A methionine that follows a pair of glycines, on a loop set among helices, is the landmark of this site on a DUF6966 domain-containing protein from Hyphomicrobiales. The binder is an antibody Fv.

Target sequence: MPLHPDILRFASALRELETHLCANDAPHWAHHIARCAASIEQSDYYGVERFLGLFGGMGSLNDLILHRNGQMLTTENDELRTLLTRSYEMADALRRERL

Starting Fv: VH: QVQLQQSGPGLVKPSQTLSLTCGISGDSVTDKFAAWNWLRQSPSRGLEWLGRTSFNFRWTNDYAVSMKSRITINPDTSRNQFSLQLNSVTPEDTAVYYCARFPILFFLDSAKDRQVWGRGTLVTVSS VL: QSVLTQPPSASGTPGQRVTISCSGSSSNFGSGKLNWYQQVPGKPPKLLIYYNNKRASGVSDRFSGSKSGTSASLAISGLQSEDEADYYCEALDTSLKAAVFGGGTKLTVL

Here is the predicted structure of the unmutated complex.
């Protein structure tokens, strides 16, 4: 059976987020996102919970600010906020749908 | 609307444990969009963040490094509240203590992301 | 000593523009998350500005924030008598994994 369209959209959103993190000197976070995306692409629902689990504590993904040469980036952080919002809302919707 | 109600004794003897409780109405202590914080304020030390608890699949506690050896923040889901315990107090711990709801998912625009503070509780540490 | 540095006082007359400075270090200003609070005597602090320059809900557009390097400013335009209060800056310190505050600035409206 093919993957549900919502799962495909979420995996695509995570890969876009991963690419943005790689491009902006956040390889540790990009690695975590890649693991979540890989799980989702294999139809493993744990990828949804793994992604949502990256938020909450101090220093977690919600606290990430992108920098270059010690300077906070403006456009790249605006895009990060957009990508995080989209990915989070997709993940939260998938979690609620299973419940 | 979210509101916070603080309670606890206003006088604590040196070397004892300071205990305060913060009740929550209009939100849940398990709200994943919020962190539940304790802060304090005194003339000598100003405004200090002490720590927080937050829930996202599991509870996470974050404490100021200066406080880690003495502080515990506990959620209570059945009573919808969270508490502060500060061990081995000295007169330097005399302050107005605040509980506060701080949003933790700043990238999501939502009305529920507002900061809310308790009214404060003066705790005096004295013999 | 507070982790973030603010002048202890500031003053202005009604209608003027006043700025309040805040300075820190790379471990706290490098996080890019600077907040400003207003505190009226007898009340808890109230969030004015978050994420360097964004106004909290219900805050007048007379308040604005800016941040550059390890320095930040809160500006209050069209100063009014009700602006008389204490003002605090706050940042996330990534080394301490903690919120850190300035010592506060007492604003007097003459």
């Amino acid at each position: 059976m093919p993957l549900h369209p919502d799962i495909l959209r979420f995996a695509s959103a995570l890969r876009e987020l991963e690419t943005h993190l790689c491009a902006n000197d956040a390889p540790h976070w990009a690695h975590h996102i890649a693991r979540c995306a890989a799980s989702i692409e294999q139809s493993d629902y744990y990828g949804v919970e793994r992604f949502l689990g990256l938020f909450g504590g101090m220093g977690s993904l919600n606290d990430l600010i992108l920098h270059r040469n010690g300077q906070m980036l403006t456009t790249e952080n605006d895009e990060l906020r957009t990508l995080l919002t989209r990915s989070y809302e997709m993940a939260d919707a998938l979690r609620r749908e299973r419940l | 609307q979210v509101q916070l109600q603080q309670s606890g004794p206003g006088l604590v003897k040196p070397s004892q444990t300071l205990s305060l409780t913060c009740g929550i109405s209009g939100d849940s202590v398990t709200d994943k969009f919020a962190a539940w914080n304790w802060l304090r304020q005194s003339p000598s030390r100003g405004l200090e963040w002490l720590g927080r608890t937050s829930f996202n699949f599991r509870w996470t506690n974050d404490y100021a490094v200066s406080m880690k050896s003495r502080i515990t923040i506990n959620p209570d889901t059945s009573r919808n509240q969270f508490s502060l315990q500060l061990n081995s107090v000295t007169p330097e711990d005399t302050a107005v203590y605040y509980c506060a709801r701080f949003p933790i998912l700043f990238f999501l625009d939502s009305a529920k992301d507002r900061q809310v503070w308790g009214r404060g509780t003066l705790v005096t540490v004295s013999s | 000593q507070s982790v973030l540095t603010q002048p202890p006082s500031a003053s202005g007359t009604p209608g003027q523009r006043v700025t309040i400075s805040c300075s820190g270090s790379s471990s706290n200003f490098g996080s890019g998350k600077l907040n400003w609070y207003q505190q009226v005597p007898g009340k808890p602090p109230k969030l004015l500005i978050y994420y360097n320059n964004k106004r909290a809900s219900g805050v007048s557009d007379r308040f604005s924030g800016s941040k550059s390097g390890t320095s930040a400013s809160l500006a209050i335009s069209g100063l009014q008598s009700e602006d008389e209060a204490d003002y605090y800056c706050e940042a996330l310190d990534t080394s301490l994994k903690a919120a850190v505050f300035g010592g506060g600035t007492k604003l007097t409206v003459l």

Numbering runs sequentially along each chain, not by an antibody scheme. Antibody residues are labelled heavy or light, and all others belong to the target. At the start, heavy W49, R52 and D62 gather around that methionine, M58, while CDR-H3 lies against F55, N62 and the helix bearing Y88. All structures and effects on binding here come from a computer model, not from experiment.

The first design combines heavy K32E with light Y51F. The lysine forms a salt bridge with D92, close to R95, and the tyrosine rests on I65. Relative to the starting Fv, the pair makes the predicted interaction much weaker. The model finds no convincing placement for it. A carboxylate facing D92 could be repelled, though the two substitutions are not separated.

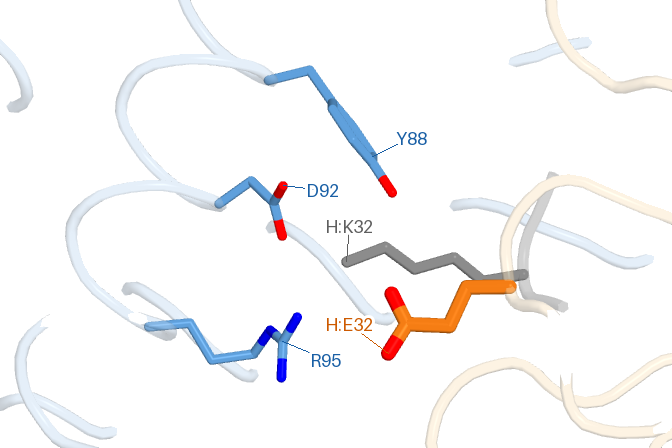
Heavy K32E laid onto the earlier pose, with the old side chain gray, the new one orange, and target Y88, D92 and R95 blue. Dashes in these pictures mark polar contacts in a single prediction; the text follows the consensus of the predictions, so the two can differ.

In CDR-L1, light S31G and K33Y replace a serine that grazes I65 and a lysine that lies against I65 and pairs with D63. This variant is predicted to be a stronger binder than the start and becomes the current lead. Both new residues only brush the target, but heavy R52 gains a hydrogen bond to the G57 backbone and light N52 meets M72. The salt bridge seems dispensable, and the benefit may be indirect.

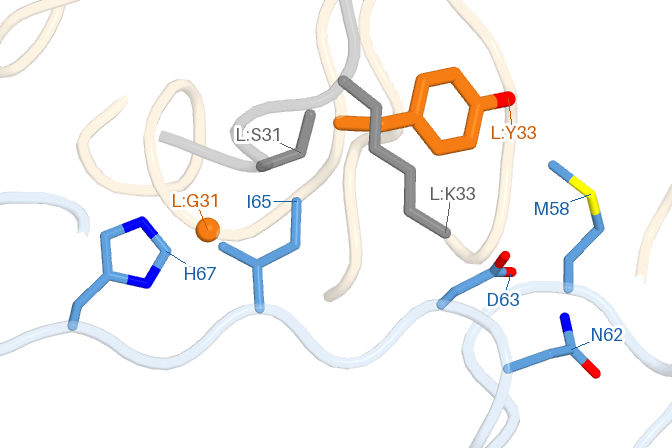
Light S31G and K33Y with target M58, D63, I65 and H67.

Light G30S and Y51F alter a glycine just touching H67 and the tyrosine on I65. In the model, this looks like a worse binder than the current lead. The serine finds no lasting contact, while the phenylalanine keeps I65 and adds M72, so the contacts offer little explanation.

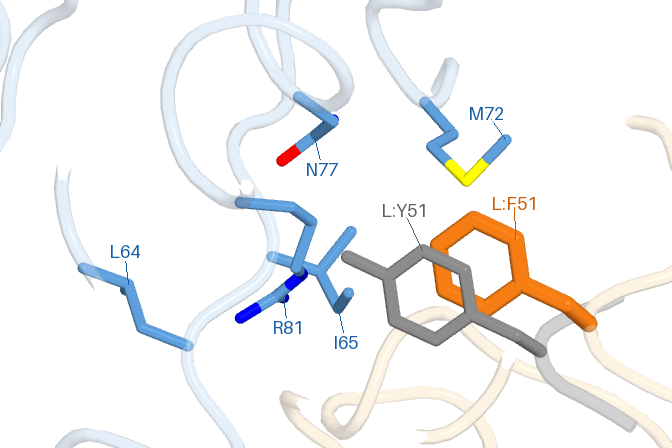
Light Y51F with target I65, M72 and R81.

Heavy F106Y adds a hydroxyl to a CDR-H3 ring that skims N62 and D63. Predicted affinity increases, and the substitution joins the current lead. The tyrosine has no steady partner on the target. Heavy I104 now reaches N62, while heavy R52 and S54 lose hydrogen bonds to G57 and G56, respectively. Perhaps the loop settles differently.

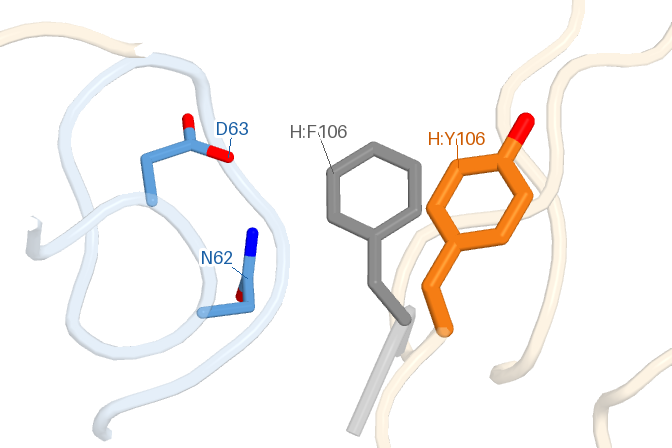
Heavy F106Y with target N62 and D63.

Next come heavy K32R, at the lysine paired with D92, and heavy R52T, at the CDR-H2 arginine that hydrogen-bonds to the G56 backbone and lies along M58. Together they make the modelled interaction much weaker. Heavy R32 keeps the salt bridge, but the threonine loses hold of the target and heavy F107 leaves F55, N62 and R81. Shortening the arginine is the likelier cause.

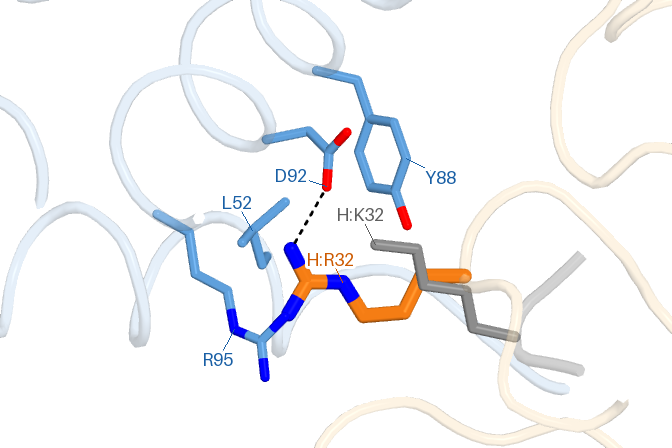
Heavy K32R with target Y88, D92 and R95.

Light F29K changes a residue in glancing contact with H67. The variant is about the same as the current lead in predicted binding and is not kept. The lysine stays just as peripheral. Heavy K32 trades its D92 salt bridge for contacts with Y88 and R95, suggesting that this bridge is replaceable.

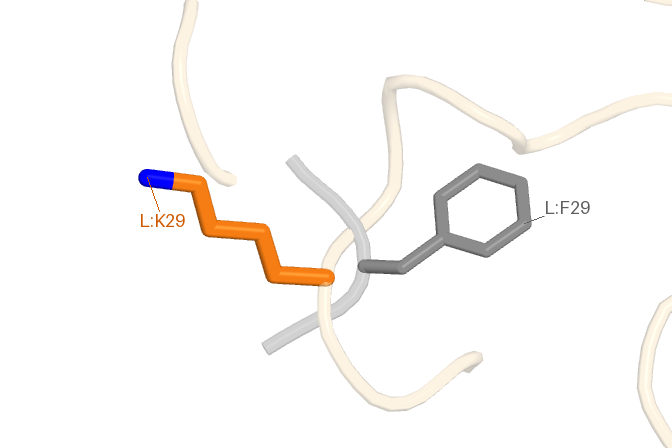
Light F29K, with no target residue near enough to draw.

Heavy I104L reshapes a side chain resting on G56 and N62, and light G32P replaces a glycine that brushes I65 and H67. The modelled variant looks like a worse binder than the current lead. The proline meets D63 and I65, but the leucine and light Y51 both lose N62. Either the altered branching or a stiffer CDR-L1 could be responsible.

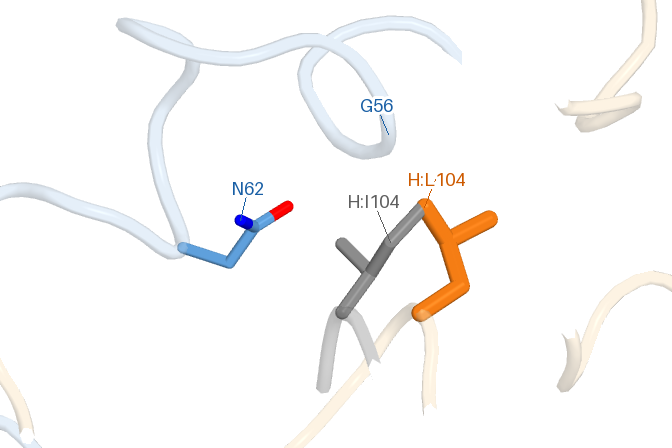
Heavy I104L with target G56 and N62.

Heavy S54A comes with heavy F107Y. The serine grazes G56 and G57, while the phenylalanine nestles among F55, N62, R81, L84, T85 and Y88, its backbone hydrogen-bonded to T85. Computed affinity decreases. The alanine still grazes G56, but the tyrosine retains only T85, suggesting that this pocket accommodates a hydroxyl poorly.

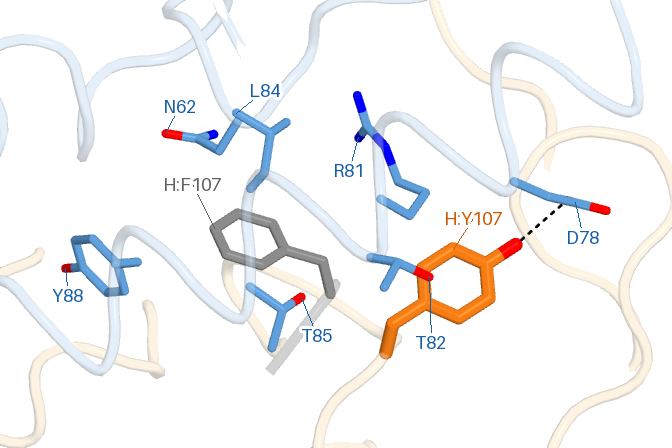
Heavy F107Y with target N62, R81, L84, T85 and Y88.

Heavy R52H, on its own, changes the arginine that holds G56 and M58. It makes the predicted interaction much weaker than in the current lead. No reliable pose emerges. Histidine, like threonine, probably lacks the length to lie along the methionine while donating a hydrogen bond to the loop.

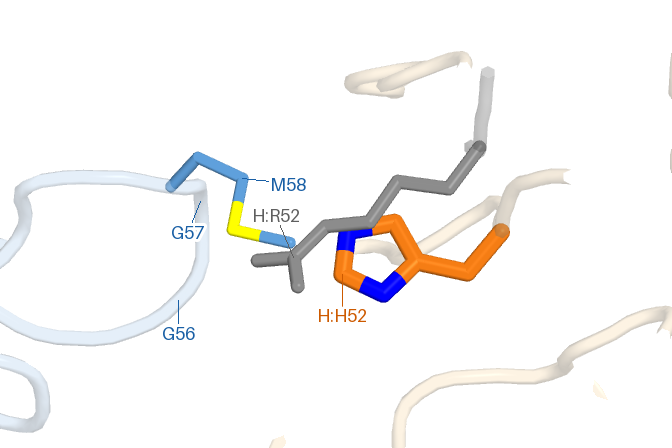
Heavy R52H with target G56, G57 and M58.

Heavy F107D puts an aspartate in place of the ring lodged among F55, L84 and Y88. This variant is expected to be a far weaker binder. The model cannot dock it with confidence, plausibly because nonpolar packing is lost and a charge is costly to bury.

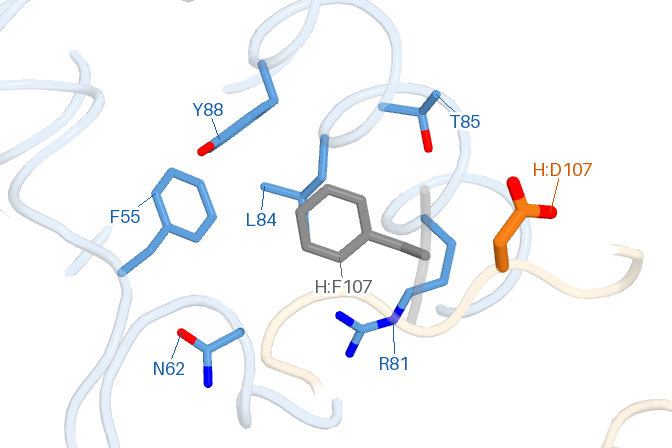
Heavy F107D laid onto the earlier pose, with target F55, L84, T85 and Y88.

Heavy L105H replaces the nearby leucine that touches F55, N62 and Y88. By prediction it looks like a worse binder than the current lead. Histidine keeps the same partners, although heavy F57 slips off G53. The cost may lie in setting a polar ring against a largely aromatic patch.

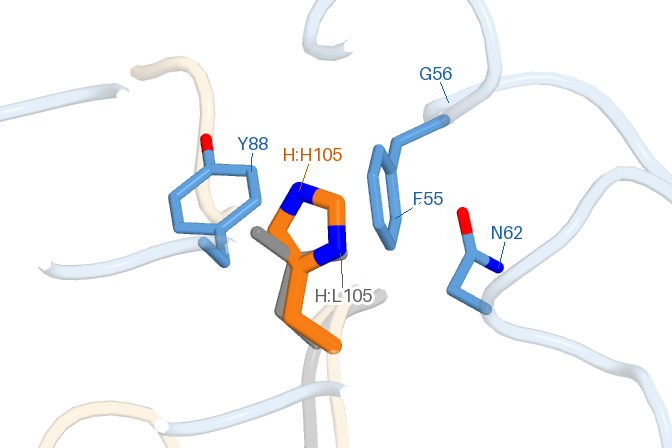
Heavy L105H with target F55, N62 and Y88.

Heavy F57L, at a CDR-H2 ring lying across E49, L52, G53 and R95, is paired with heavy F107D in the pocket beside L84. Predicted affinity falls sharply. Again there is no trustworthy pose. Since the aspartate does this alone, we learn little about the leucine.

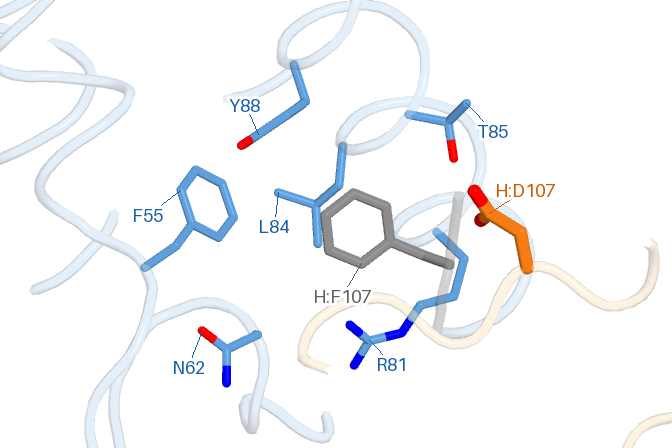
Heavy F107D from this pair, laid onto the earlier pose, with target F55, L84 and Y88.

Heavy R52T and N56E both change residues that hydrogen-bond to target backbone, the arginine at G56 and the asparagine at L52 and F55. They make the computed interaction much weaker. The Fv adopts a different pose, with the glutamate on target H31 and the threonine disengaged. Those backbone bonds probably help fix the original register.

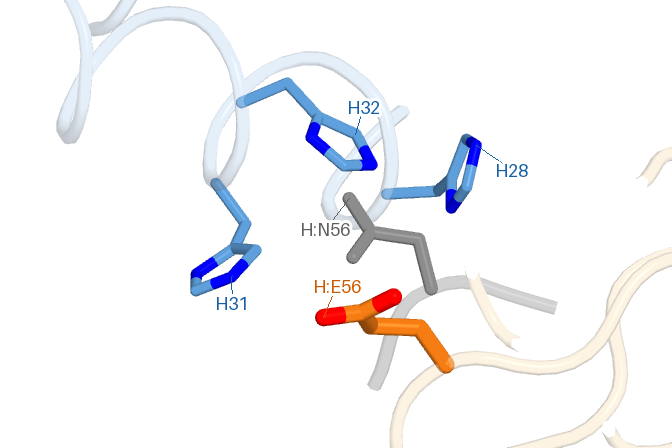
Heavy N56E with target H28, H31 and H32, the old binder laid onto the new pose.

Heavy N56W changes the same backbone-binding asparagine, while light K54W removes a salt bridge to D78. The variant is predicted to be a much weaker binder than the current lead. The pose shifts, with heavy W56 on F55, N62 and Y88, light W54 on M72 and T74, and heavy R52 parted from G56. The added bulk seems to displace more useful interactions.

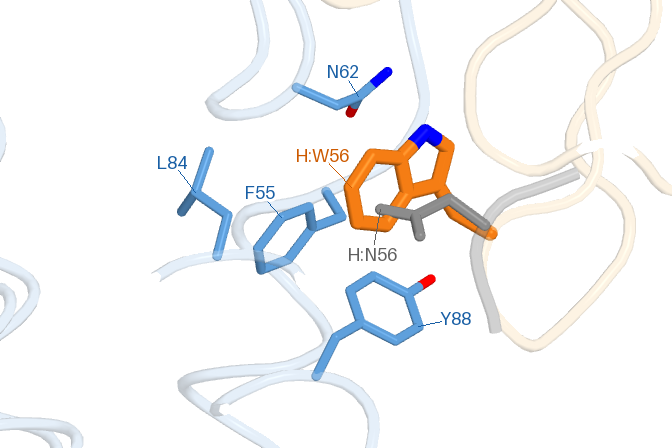
Heavy N56W with target F55, N62 and Y88, the old binder laid onto the new pose.

Heavy L108Y and light Y33R replace a leucine against T85, Y88 and E89 and a tyrosine now resting on D63. In the model this looks like a worse binder. Heavy Y108 keeps only E89, and light R33 lies on I65 without pairing with D63. Reduced packing along the helix may contribute.

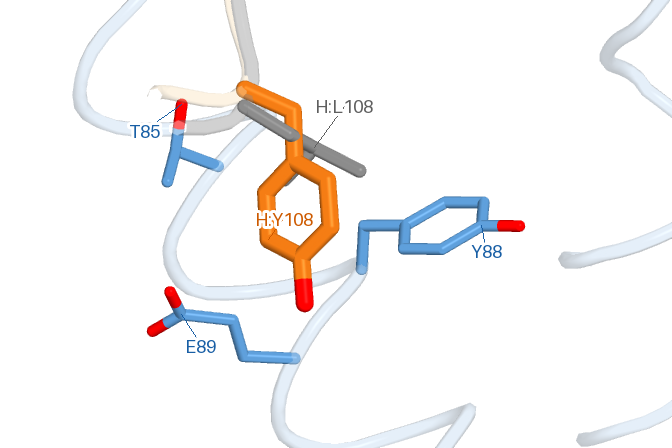
Heavy L108Y with target T85, Y88 and E89.

Heavy L105P returns to the leucine on F55, N62 and Y88. Modelled affinity drops far below the current lead. Proline merely grazes N62, and the heavy F107 backbone loses its bond to T85. It probably both vacates the patch and distorts CDR-H3.

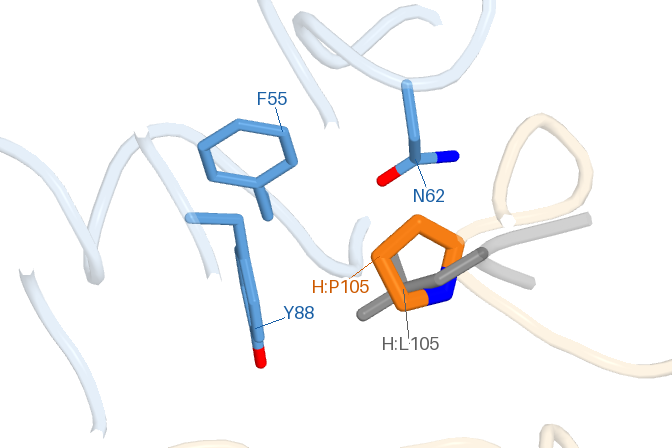
Heavy L105P with target F55, N62 and Y88.

Heavy K32S and S110P replace the lysine between D92 and R95 and a CDR-H3 serine with no stable target contact. The pair makes the predicted interaction stronger and is kept. The pose shifts: heavy S32 hydrogen-bonds to R95 and, through its backbone, to Y88, while heavy F33 settles on D92. The proline stays off the target. Relieving repulsion from R95 may help, as may stiffening CDR-H3, but neither is tested alone.

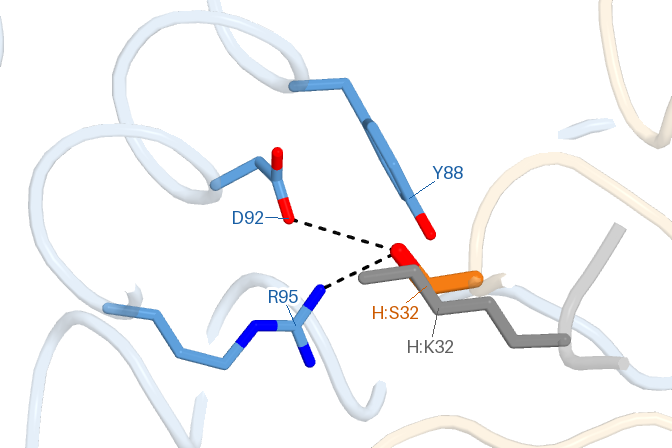
Heavy K32S with target Y88, D92 and R95.

That design is the best overall, carrying light S31G and K33Y with heavy K32S, F106Y and S110P. It is predicted to bind far better than the start, with a confidently modelled interface.

Final Fv: VH: QVQLQQSGPGLVKPSQTLSLTCGISGDSVTDSFAAWNWLRQSPSRGLEWLGRTSFNFRWTNDYAVSMKSRITINPDTSRNQFSLQLNSVTPEDTAVYYCARFPILYFLDPAKDRQVWGRGTLVTVSS VL: QSVLTQPPSASGTPGQRVTISCSGSSSNFGGGYLNWYQQVPGKPPKLLIYYNNKRASGVSDRFSGSKSGTSASLAISGLQSEDEADYYCEALDTSLKAAVFGGGTKLTVL

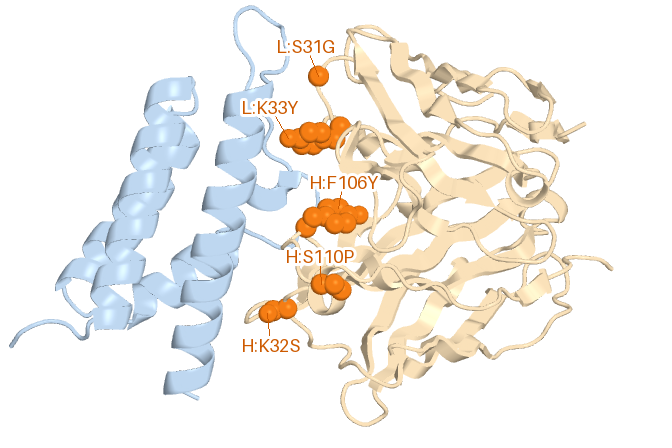
The final complex, with the target pale blue, the binder pale orange, and side chains that differ from the start as orange spheres.

The predictions favor a binder that grips the backbone around the glycine loop and surrounds M58. Heavy 52 wants arginine, supported by heavy W49 and D62. Asparagine appears to suit heavy 56, though its replacements never come alone. Against F55, N62 and the Y88 helix, the preference is for nonpolar side chains, leucine at heavy 105 and phenylalanine at heavy 107, the latter lying on T85, Y88 and E89 in the final pose.

The room for improvement lies around those anchors. The favored combinations replace salt-bridging lysines with neutral residues, serine at heavy 32 and tyrosine at light 33, and include tyrosine at heavy 106 and proline at heavy 110, neither in steady contact with the target. The predictions argue against shortening heavy R52, against charge or polarity at heavy 105 and 107, and against proline at heavy 105. Less certainly, they also disfavor an acid at heavy 32 and an acid or a bulky ring at heavy 56.